An arginine with a long, charged side chain stood among the exposed hydrophobic residues of a largely helical site on the flagellar export protein FliJ from Aminiphilus. The target sequence, which may represent one domain of the protein, was: MMQKIRRFRRILSTKIQEEQIVQVELSERLTAEQNVLAQLDGLKLERQRALDEFVTQVGRVFSPRDLWHQRQHIECIDTDMECKERELATLRRAIEETKVRLLERHREVRMLENYVEKLQAADTAVRLSTAQNELDDLTCMRFNTTREEFPCDPVSRT

The starting minibinder, 66 residues long, was: SPPVYVLTARERRRLSREFDELQRRLAPRWEPGSKNPPTPRELRRLYMLNYILVTAPPAARAAAAR

Backbone model:
Amino acid sequence: MMQKIRRFRRILSTKIQEEQIVQVELSERLTAEQNVLAQLDGLKLERQRALDEFVTQVGRVFSPRDLWHQRQHIECIDTDMECKERELATLRRAIEETKVRLLERHREVRMLENYVEKLQAADTAVRLSTAQNELDDLTCMRFNTTREEFPCDPVSRT
Amino acid sequence: SPPVYVLTARERRRLSREFDELQRRLAPRWEPGSKNPPTPRELRRLYMLNYILVTAPPAARAAAAR
């Protein structure tokens, strides 16, 4: 019984470590998602500043070359935003896959935890029954009283 | 809030070509002392094309916005 409990405790410890690895992976991917969202917000602000230079800047006359450069700048920003949006979509798919894996690891840990708890409860019940039988025997042995009237319990089931 | 222009991909390509052609013609004429400087009408058209092209949403987003 104790060998079995020790074996499954080692297996449980390994599964807990596997769950923790996936948890760290999910945390890293969630942080990466926030970084991409921050980069997208920065690109949106850069785009607005470029538009403001064109639309709202008082007294400036833009040359044909300046307008061409401004347009190229905004198009580059839009291209960068599209790239980051694709990166975000890929990352969100990976996050969902990692969440599914984490749920699977959690269920494995819970199942093993419950099994180890059952093994421990069964072992505890056997130890209590054995201790009670020893007390009963000690009481009977003081007076040489026979135990044939009380059949042995099936306490070896653990 | 300024008007939002909505362009098809074909319209965007057409306006983009028109902008590029006009910009190429006007840029060398911009220099101080040019014998043929850009006219006010030509500059207004270049400004308008730029405004439309930079403010209109990309075609994919324009379809979603409807």

That arginine, the target's Arg71, met two helices of the binder. From binder helix 1, Ser16 formed a hydrogen bond with it, Asp20 made a salt bridge, and Phe19 lay against it, while Gln23, Leu26 and Trp30 gathered around the target's Pro64. Binder helix 2 ran across the target's Leu67, Phe54, Val55 and Leu51. Each design below was made from, and compared with, the best one up to that point, called the template. All structures and outcomes were computed predictions, and none was checked by experiment.

Y47L+L53W was predicted to weaken binding greatly. On binder helix 2, Tyr47 had formed a hydrogen bond with the backbone of the target's Phe62 and rested on its Leu67, while the binder's Leu53 had leaned on target Arg71. Leucine lacks tyrosine's ring and hydroxyl, and tryptophan needs much more room than leucine. Either change could have been costly, but the design could not be placed reliably on the target, so its new contacts were unknown.

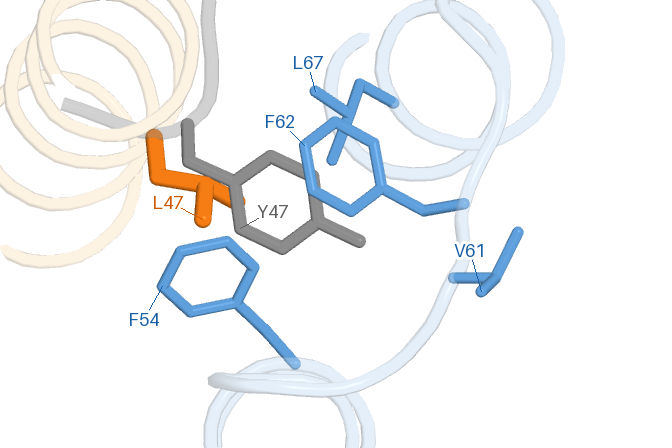
Y47L near target Phe54, Phe62 and Leu67, with the old side chain in gray, the new one in orange and target residues in blue. Throughout, dashed lines are the polar contacts of just the one model drawn; the text follows the consensus of the predictions, so the two can differ.

Y51N+L53R was a much poorer predicted binder. In the template, the binder's Tyr51 covered target Val55, and its Leu53 touched target Arg71. No dependable arrangement emerged for the new complex. A short, polar asparagine would plausibly cover valine poorly, and a new arginine would bring positive charge close to the target's own.

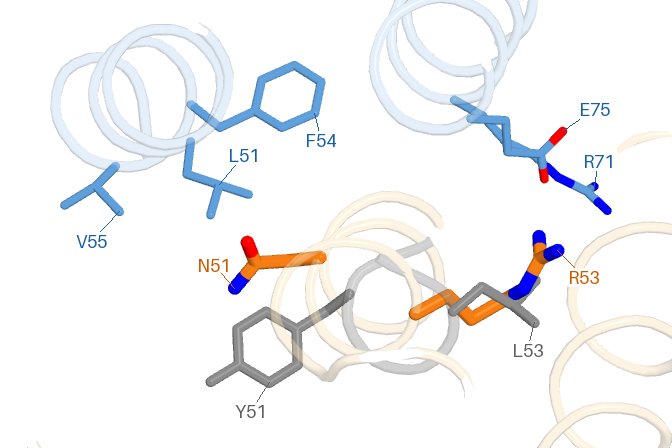
Y51N+L53R beside target Leu51, Phe54, Val55, Arg71 and Glu75.

F19L+A27V, both on helix 1, was predicted to be deleterious. The binder's Phe19 had spanned target Leu67, Trp68 and Arg71, whereas its Ala27 had only grazed target Pro64. Leucine may have been too small to replace the broad face of the ring, but the binding geometry was uncertain, and valine, which favors helices less than alanine does, may have contributed.

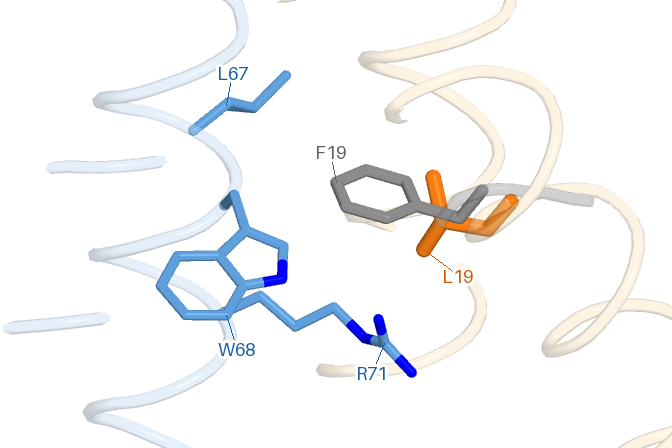
F19L among target Leu67, Trp68 and Arg71.

With L46A+Y51L, the modelled interface deteriorated. On binder helix 2, Leu46 had sat against target Pro64 and Leu67, and Tyr51 against target Val55. Both new side chains were hydrophobic but smaller, so lost packing was a reasonable guess, although there was no trustworthy structure in which to check it.

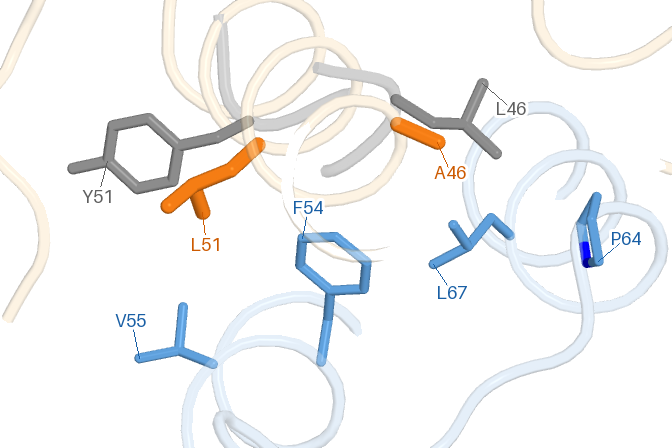
L46A+Y51L with target Phe54, Val55, Pro64 and Leu67.

Y47W+V54L was predicted to strengthen binding, and this design became the template. At binder position 47, tryptophan gave up tyrosine's hydrogen bond to the target backbone, kept the contact with target Leu67, and spread onto the neighboring Phe54, Val58 and Phe62. Its large indole ring appeared well suited to this hydrophobic patch. The binder's Leu54, like valine before it, touched target Arg71 and Ile74 and made a backbone hydrogen bond to target Arg47, but it left target Leu51 to the binder's Thr55. Binder Trp30 and Leu43 also gained contacts, with target Phe62 and Pro64 respectively. The benefit could not be divided between the two replacements.

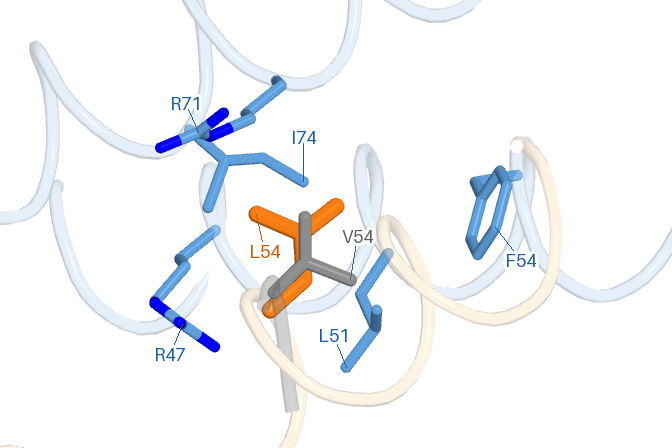
V54L surrounded by target Arg47, Leu51, Phe54, Arg71 and Ile74.

Q23F+A27D gave a better predicted binder, and both replacements were carried forward. On binder helix 1, Phe23 met the same target residues as the glutamine had, Pro64 and Trp68, now with an aromatic face of the kind that stacks well on proline and tryptophan. One turn along, Asp27 formed a salt bridge with target Arg65, which alanine had hardly reached. The binder's Pro58 also came against target Asp78. Better packing, charge pairing or both could have accounted for the gain.

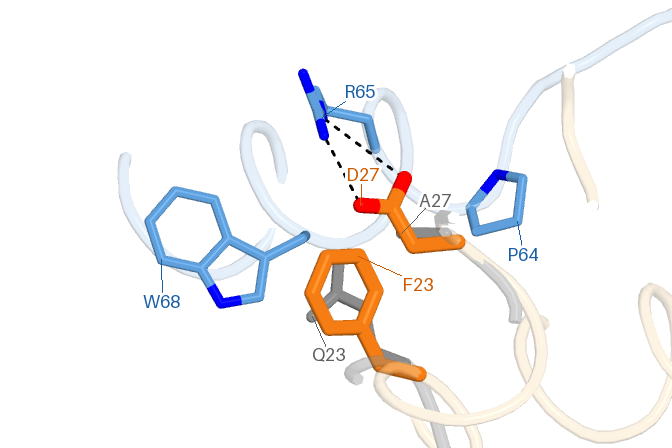
Q23F+A27D facing target Pro64, Arg65 and Trp68.

L43V+T55F was predicted to weaken binding. Early in binder helix 2, Leu43 had nestled against target Phe62 and Pro64, but the shorter valine only brushed target Phe62 and Leu67. At the far end, the binder's Phe55 kept threonine's contact with target Leu51 and added target Phe54 and Val55, while its Pro58 parted from target Asp78. Extra contact at one end of the helix may have failed to repay looser packing at the other.

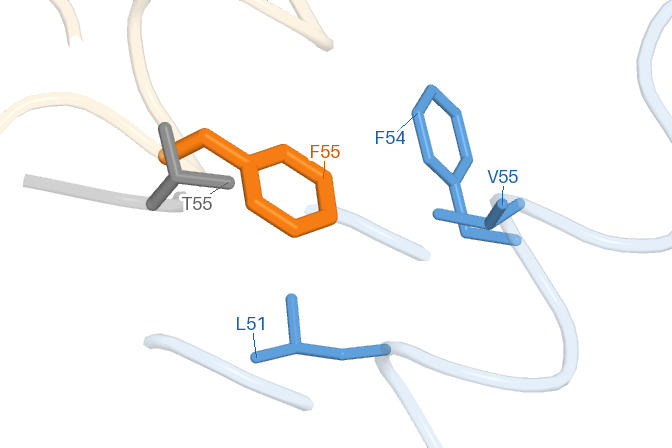
T55F next to target Leu51, Phe54 and Val55.

D20T+L53I was predicted to be neutral, and the template was kept. At binder position 20, threonine lost aspartate's salt bridge to target Arg71 and merely skimmed target Trp68. On helix 2, Ile53 settled against that arginine, which Leu53 scarcely reached in this template. Either the salt bridge was worth little or the new packing offset its loss.

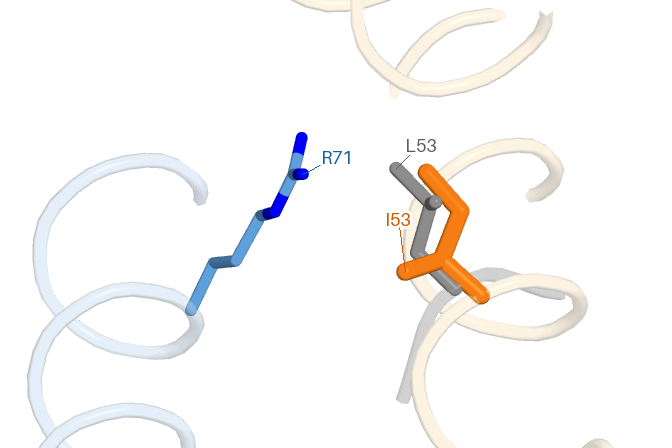
L53I alongside target Arg71.

The modelled interface deteriorated sharply with L43R+L46F. These two leucines of binder helix 2 had together covered target Phe62, Pro64 and Leu67. The design had no reliable bound position, so the cause could only be inferred: arginine brought charge to a nonpolar surface, and a rigid phenylalanine ring may not have fitted where leucine did.

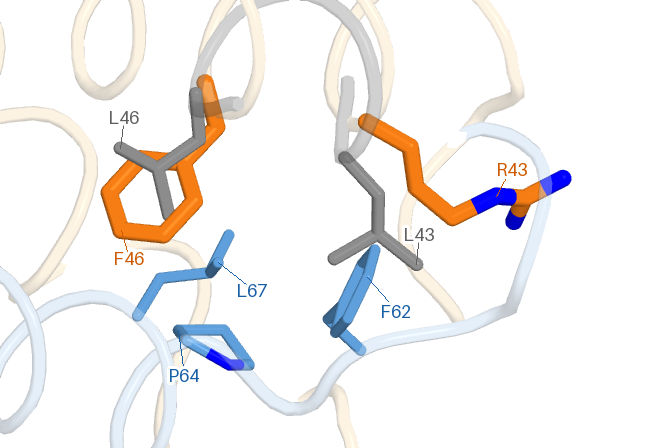
L43R+L46F near target Phe62, Pro64 and Leu67.

F19W+N50L was predicted to be beneficial and supplied the next template. The binder's Trp19 laid a larger ring over the same target residues as phenylalanine had, Leu67, Trp68 and Arg71. On helix 2, Asn50 had touched target Phe54 and formed a hydrogen bond with the backbone of target Leu67; leucine instead packed against both and against target Arg71. Nearby, the binder's Leu54 traded target Arg71 for Leu51 and Phe54, and binder Leu26 and Pro58 lost their contacts. Together, the replacements probably buried the surface around target Leu67 more fully.

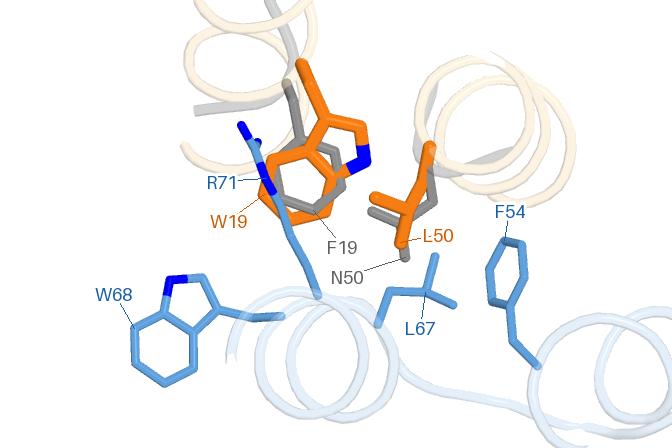
F19W+N50L with target Phe54, Leu67, Trp68 and Arg71.

W47V+L50D was a far poorer predicted binder. In the template, the binder's Trp47 had a hydrogen bond to the backbone of target Phe54. Valine lost that bond and the contacts with target Val55 and Val58, though it still touched target Phe54, Phe62 and Leu67. The binder's Asp50 gained a salt bridge to target Arg71, but neither it nor binder Trp19 now covered target Leu67. A new charge pair was apparently a poor exchange for hydrophobic packing, perhaps because partly burying a carboxylate strips it of water.

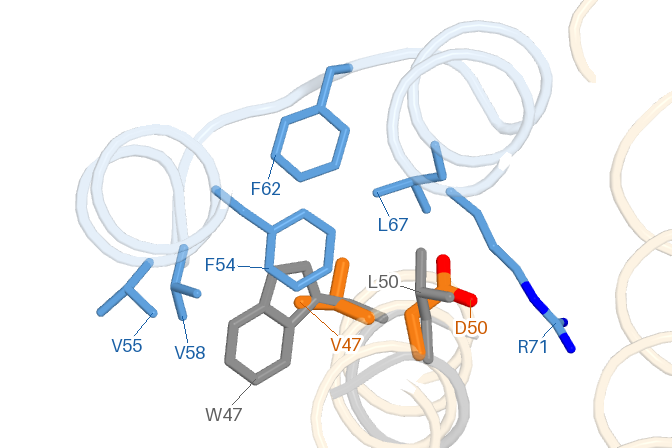
W47V+L50D among target Phe54, Val55, Val58, Phe62, Leu67 and Arg71.

S16D+P57A left predicted binding about the same and was not adopted. On binder helix 1, aspartate turned Ser16's hydrogen bond with target Arg71 into a salt bridge. Binder position 57, in a loop, made no lasting target contact as proline or alanine. The arginine already had the binder's Asp20 as a partner, which may have left little for another acid to add.

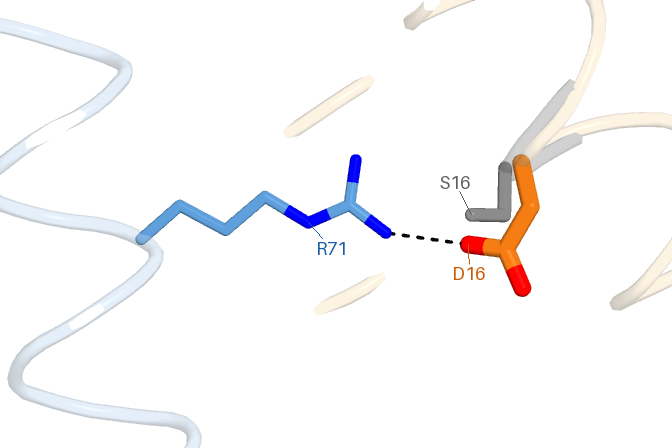
S16D beside target Arg71.

T8S+R66A was predicted to be neutral, so the template stood. Both positions lay in binder loops and had no stable contact with the target before or after, consistent with the lack of effect.

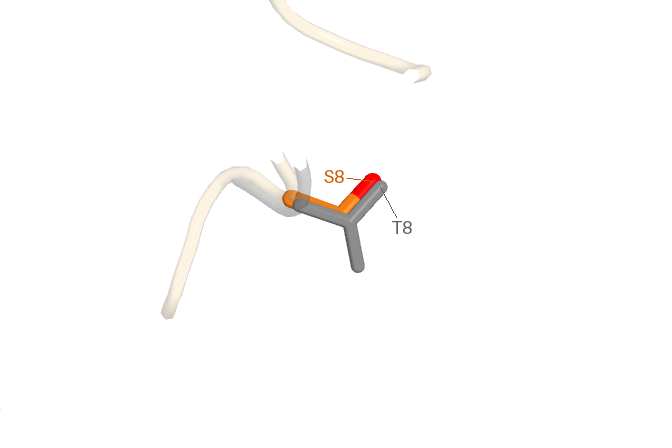
T8S, with no target residue close enough to be drawn.

With R61E+R66A, the modelled interface neither improved nor deteriorated, and the template was retained. On binder helix 3, Arg61 had formed a salt bridge with target Asp78 while sitting near the like charge of target Arg47. Glutamate engaged neither, so an attraction and a repulsion may have been removed together. Binder position 66 again stayed out of the interface.

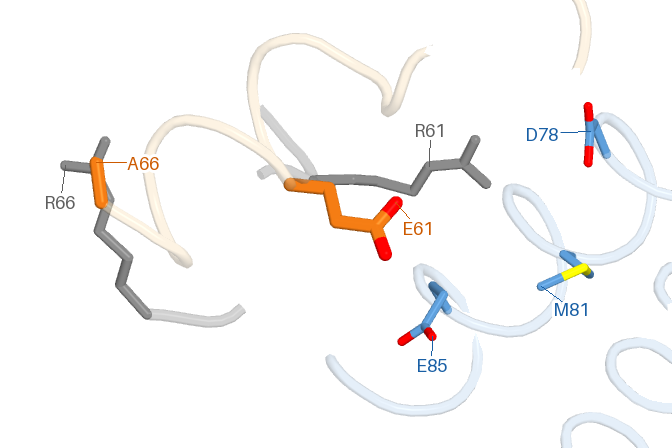
R61E+R66A with target Asp78, Met81 and Glu85.

D20N+R66A was an equally good predicted binder, or nearly so, and did not displace the template. At binder position 20, asparagine replaced the salt bridge to target Arg71 with a hydrogen bond, while the terminal alanine made no steady contact. Taken with the earlier threonine variant, this suggested that position 20 did not need a negative charge.

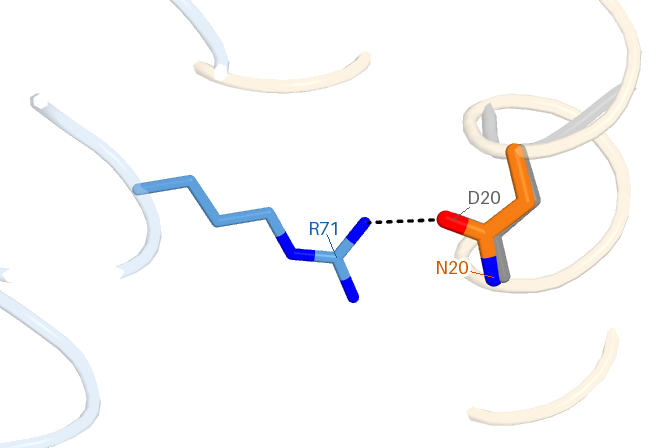
D20N facing target Arg71.

D27A+R61E made no appreciable difference to predicted binding and was set aside. The binder's Ala27 lost aspartate's packing and salt bridge with target Arg65 and only grazed target Pro64, while its Glu61 again lost the pairing with target Asp78. Since R61E had already appeared in a neutral design, Asp27 seemed dispensable here. That pointed indirectly to Phe23 as the more useful half of Q23F+A27D, although Q23F was never tried alone.

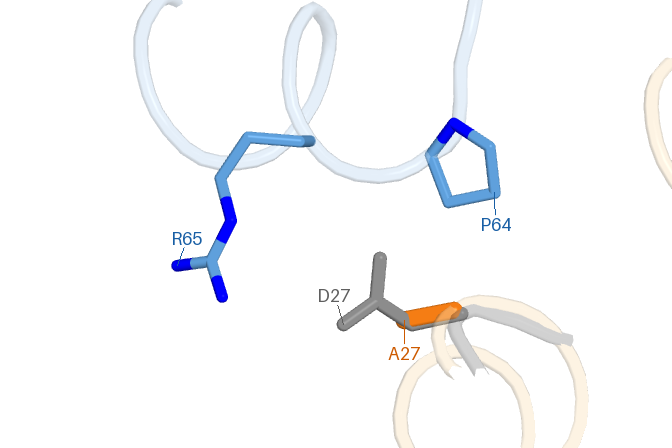
D27A near target Pro64 and Arg65.

L43H+L50Y was predicted to be strongly deleterious. At binder position 43, histidine formed a hydrogen bond with the backbone of target Phe62 but gave up leucine's packing on that residue and on target Pro64. The binder's Tyr50 kept target Leu67 and Arg71 and reached target Gln70, leaving Phe54. Binder Trp47 also lost its packing and hydrogen bond with target Phe54, and binder Trp30 came off target Phe62. The pair thus seemed to unseat neighbors that had not themselves been replaced.

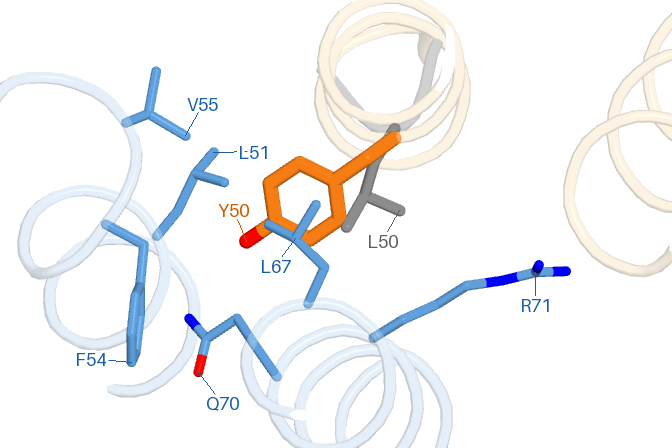
L50Y among target Leu51, Phe54, Val55, Leu67, Gln70 and Arg71.

L43R+L46G was predicted to weaken binding severely. Where the binder's leucines had covered target Phe62, Pro64 and Leu67, its Arg43 found no stable partner and its Gly46 hardly reached Leu67. Farther along, binder Trp47 lost its hydrogen bond and its contact with target Leu67, and binder Leu54 left target Leu51. Both replacements removed hydrophobic packing, and the flexibility of glycine may also have loosened helix 2.

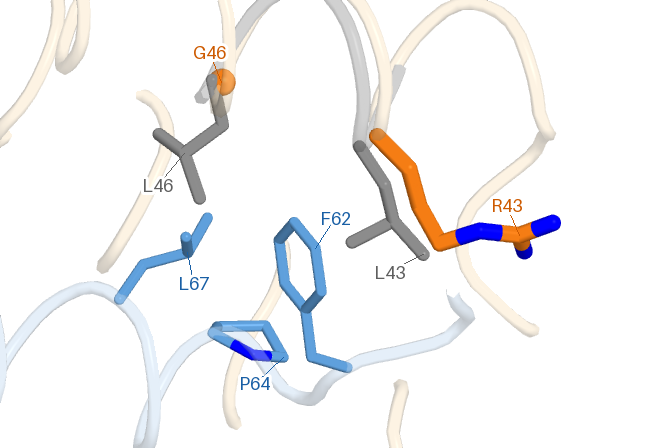
L43R+L46G beside target Phe62, Pro64 and Leu67.

L50Y+L54Y was a poorer predicted binder. The binder's Tyr50 added contacts with target Leu51, Gln70 and Ile74, and its Tyr54 kept the backbone hydrogen bond to target Arg47 while forming new hydrogen bonds with target Arg71 and Glu75. However, both leucines had touched target Phe54, and neither tyrosine did. Binder Tyr51 left that ring too, and binder Trp47 lost its hydrogen bond there as well as its contact with target Val58. Uncovering this hydrophobic patch plausibly cost more than the polar contacts returned.

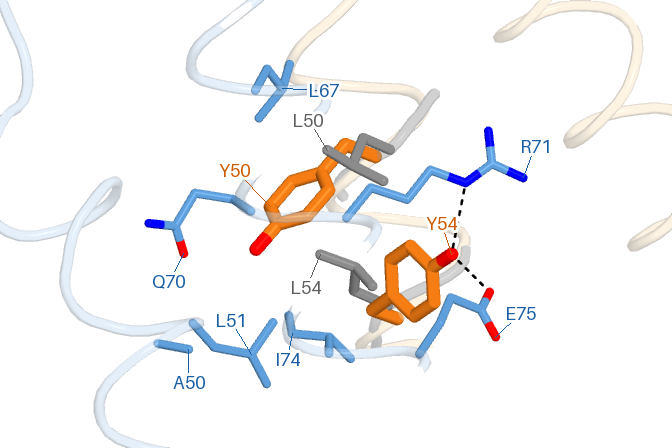
L50Y+L54Y with target Leu51, Leu67, Gln70, Arg71, Ile74 and Glu75.

The best design overall carried F19W+Q23F+A27D+Y47W+N50L+V54L. It was a far better predicted binder than the starting design, and its interface was modelled with confidence. Its sequence was: SPPVYVLTARERRRLSREWDELFRRLDPRWEPGSKNPPTPRELRRLWMLLYILLTAPPAARAAAAR

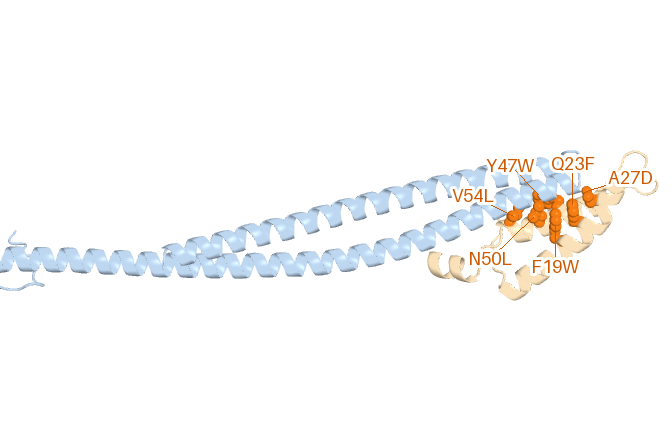
The whole final complex, with the target in pale blue, the binder in pale orange and side chains that differ from the start as orange spheres.

The predictions favored a binder that covered the target's hydrophobic surface, from Leu51 and Phe54 through Phe62 and Pro64 to Leu67 and Trp68. On binder helix 1, this meant aromatic side chains: Trp19 over target Leu67, Trp68 and Arg71, Phe23 over target Pro64 and Trp68, and Trp30, which was never varied, along target residues 61 to 64. On binder helix 2, it meant a large aromatic ring at 47 and leucines at 43, 46, 50 and 54, with Tyr51 beside target Phe54 and Val55 and an aliphatic residue at 53. Because replacements came in pairs, these preferences for single positions remained inferences.

The polar binder positions 16, 20, 27 and 61 were more forgiving, and salt bridges there could come or go with little predicted effect. The predictions disfavored designs that shrank the side chains at binder positions 19, 43, 46, 47 or 51, put charge at 43, 50 or 53, or introduced rings in place of the helix 2 leucines. Above all, they favored keeping target Phe54 and Leu67 covered by well-fitting nonpolar side chains, even over gaining a hydrogen bond or a salt bridge to the target's Arg71.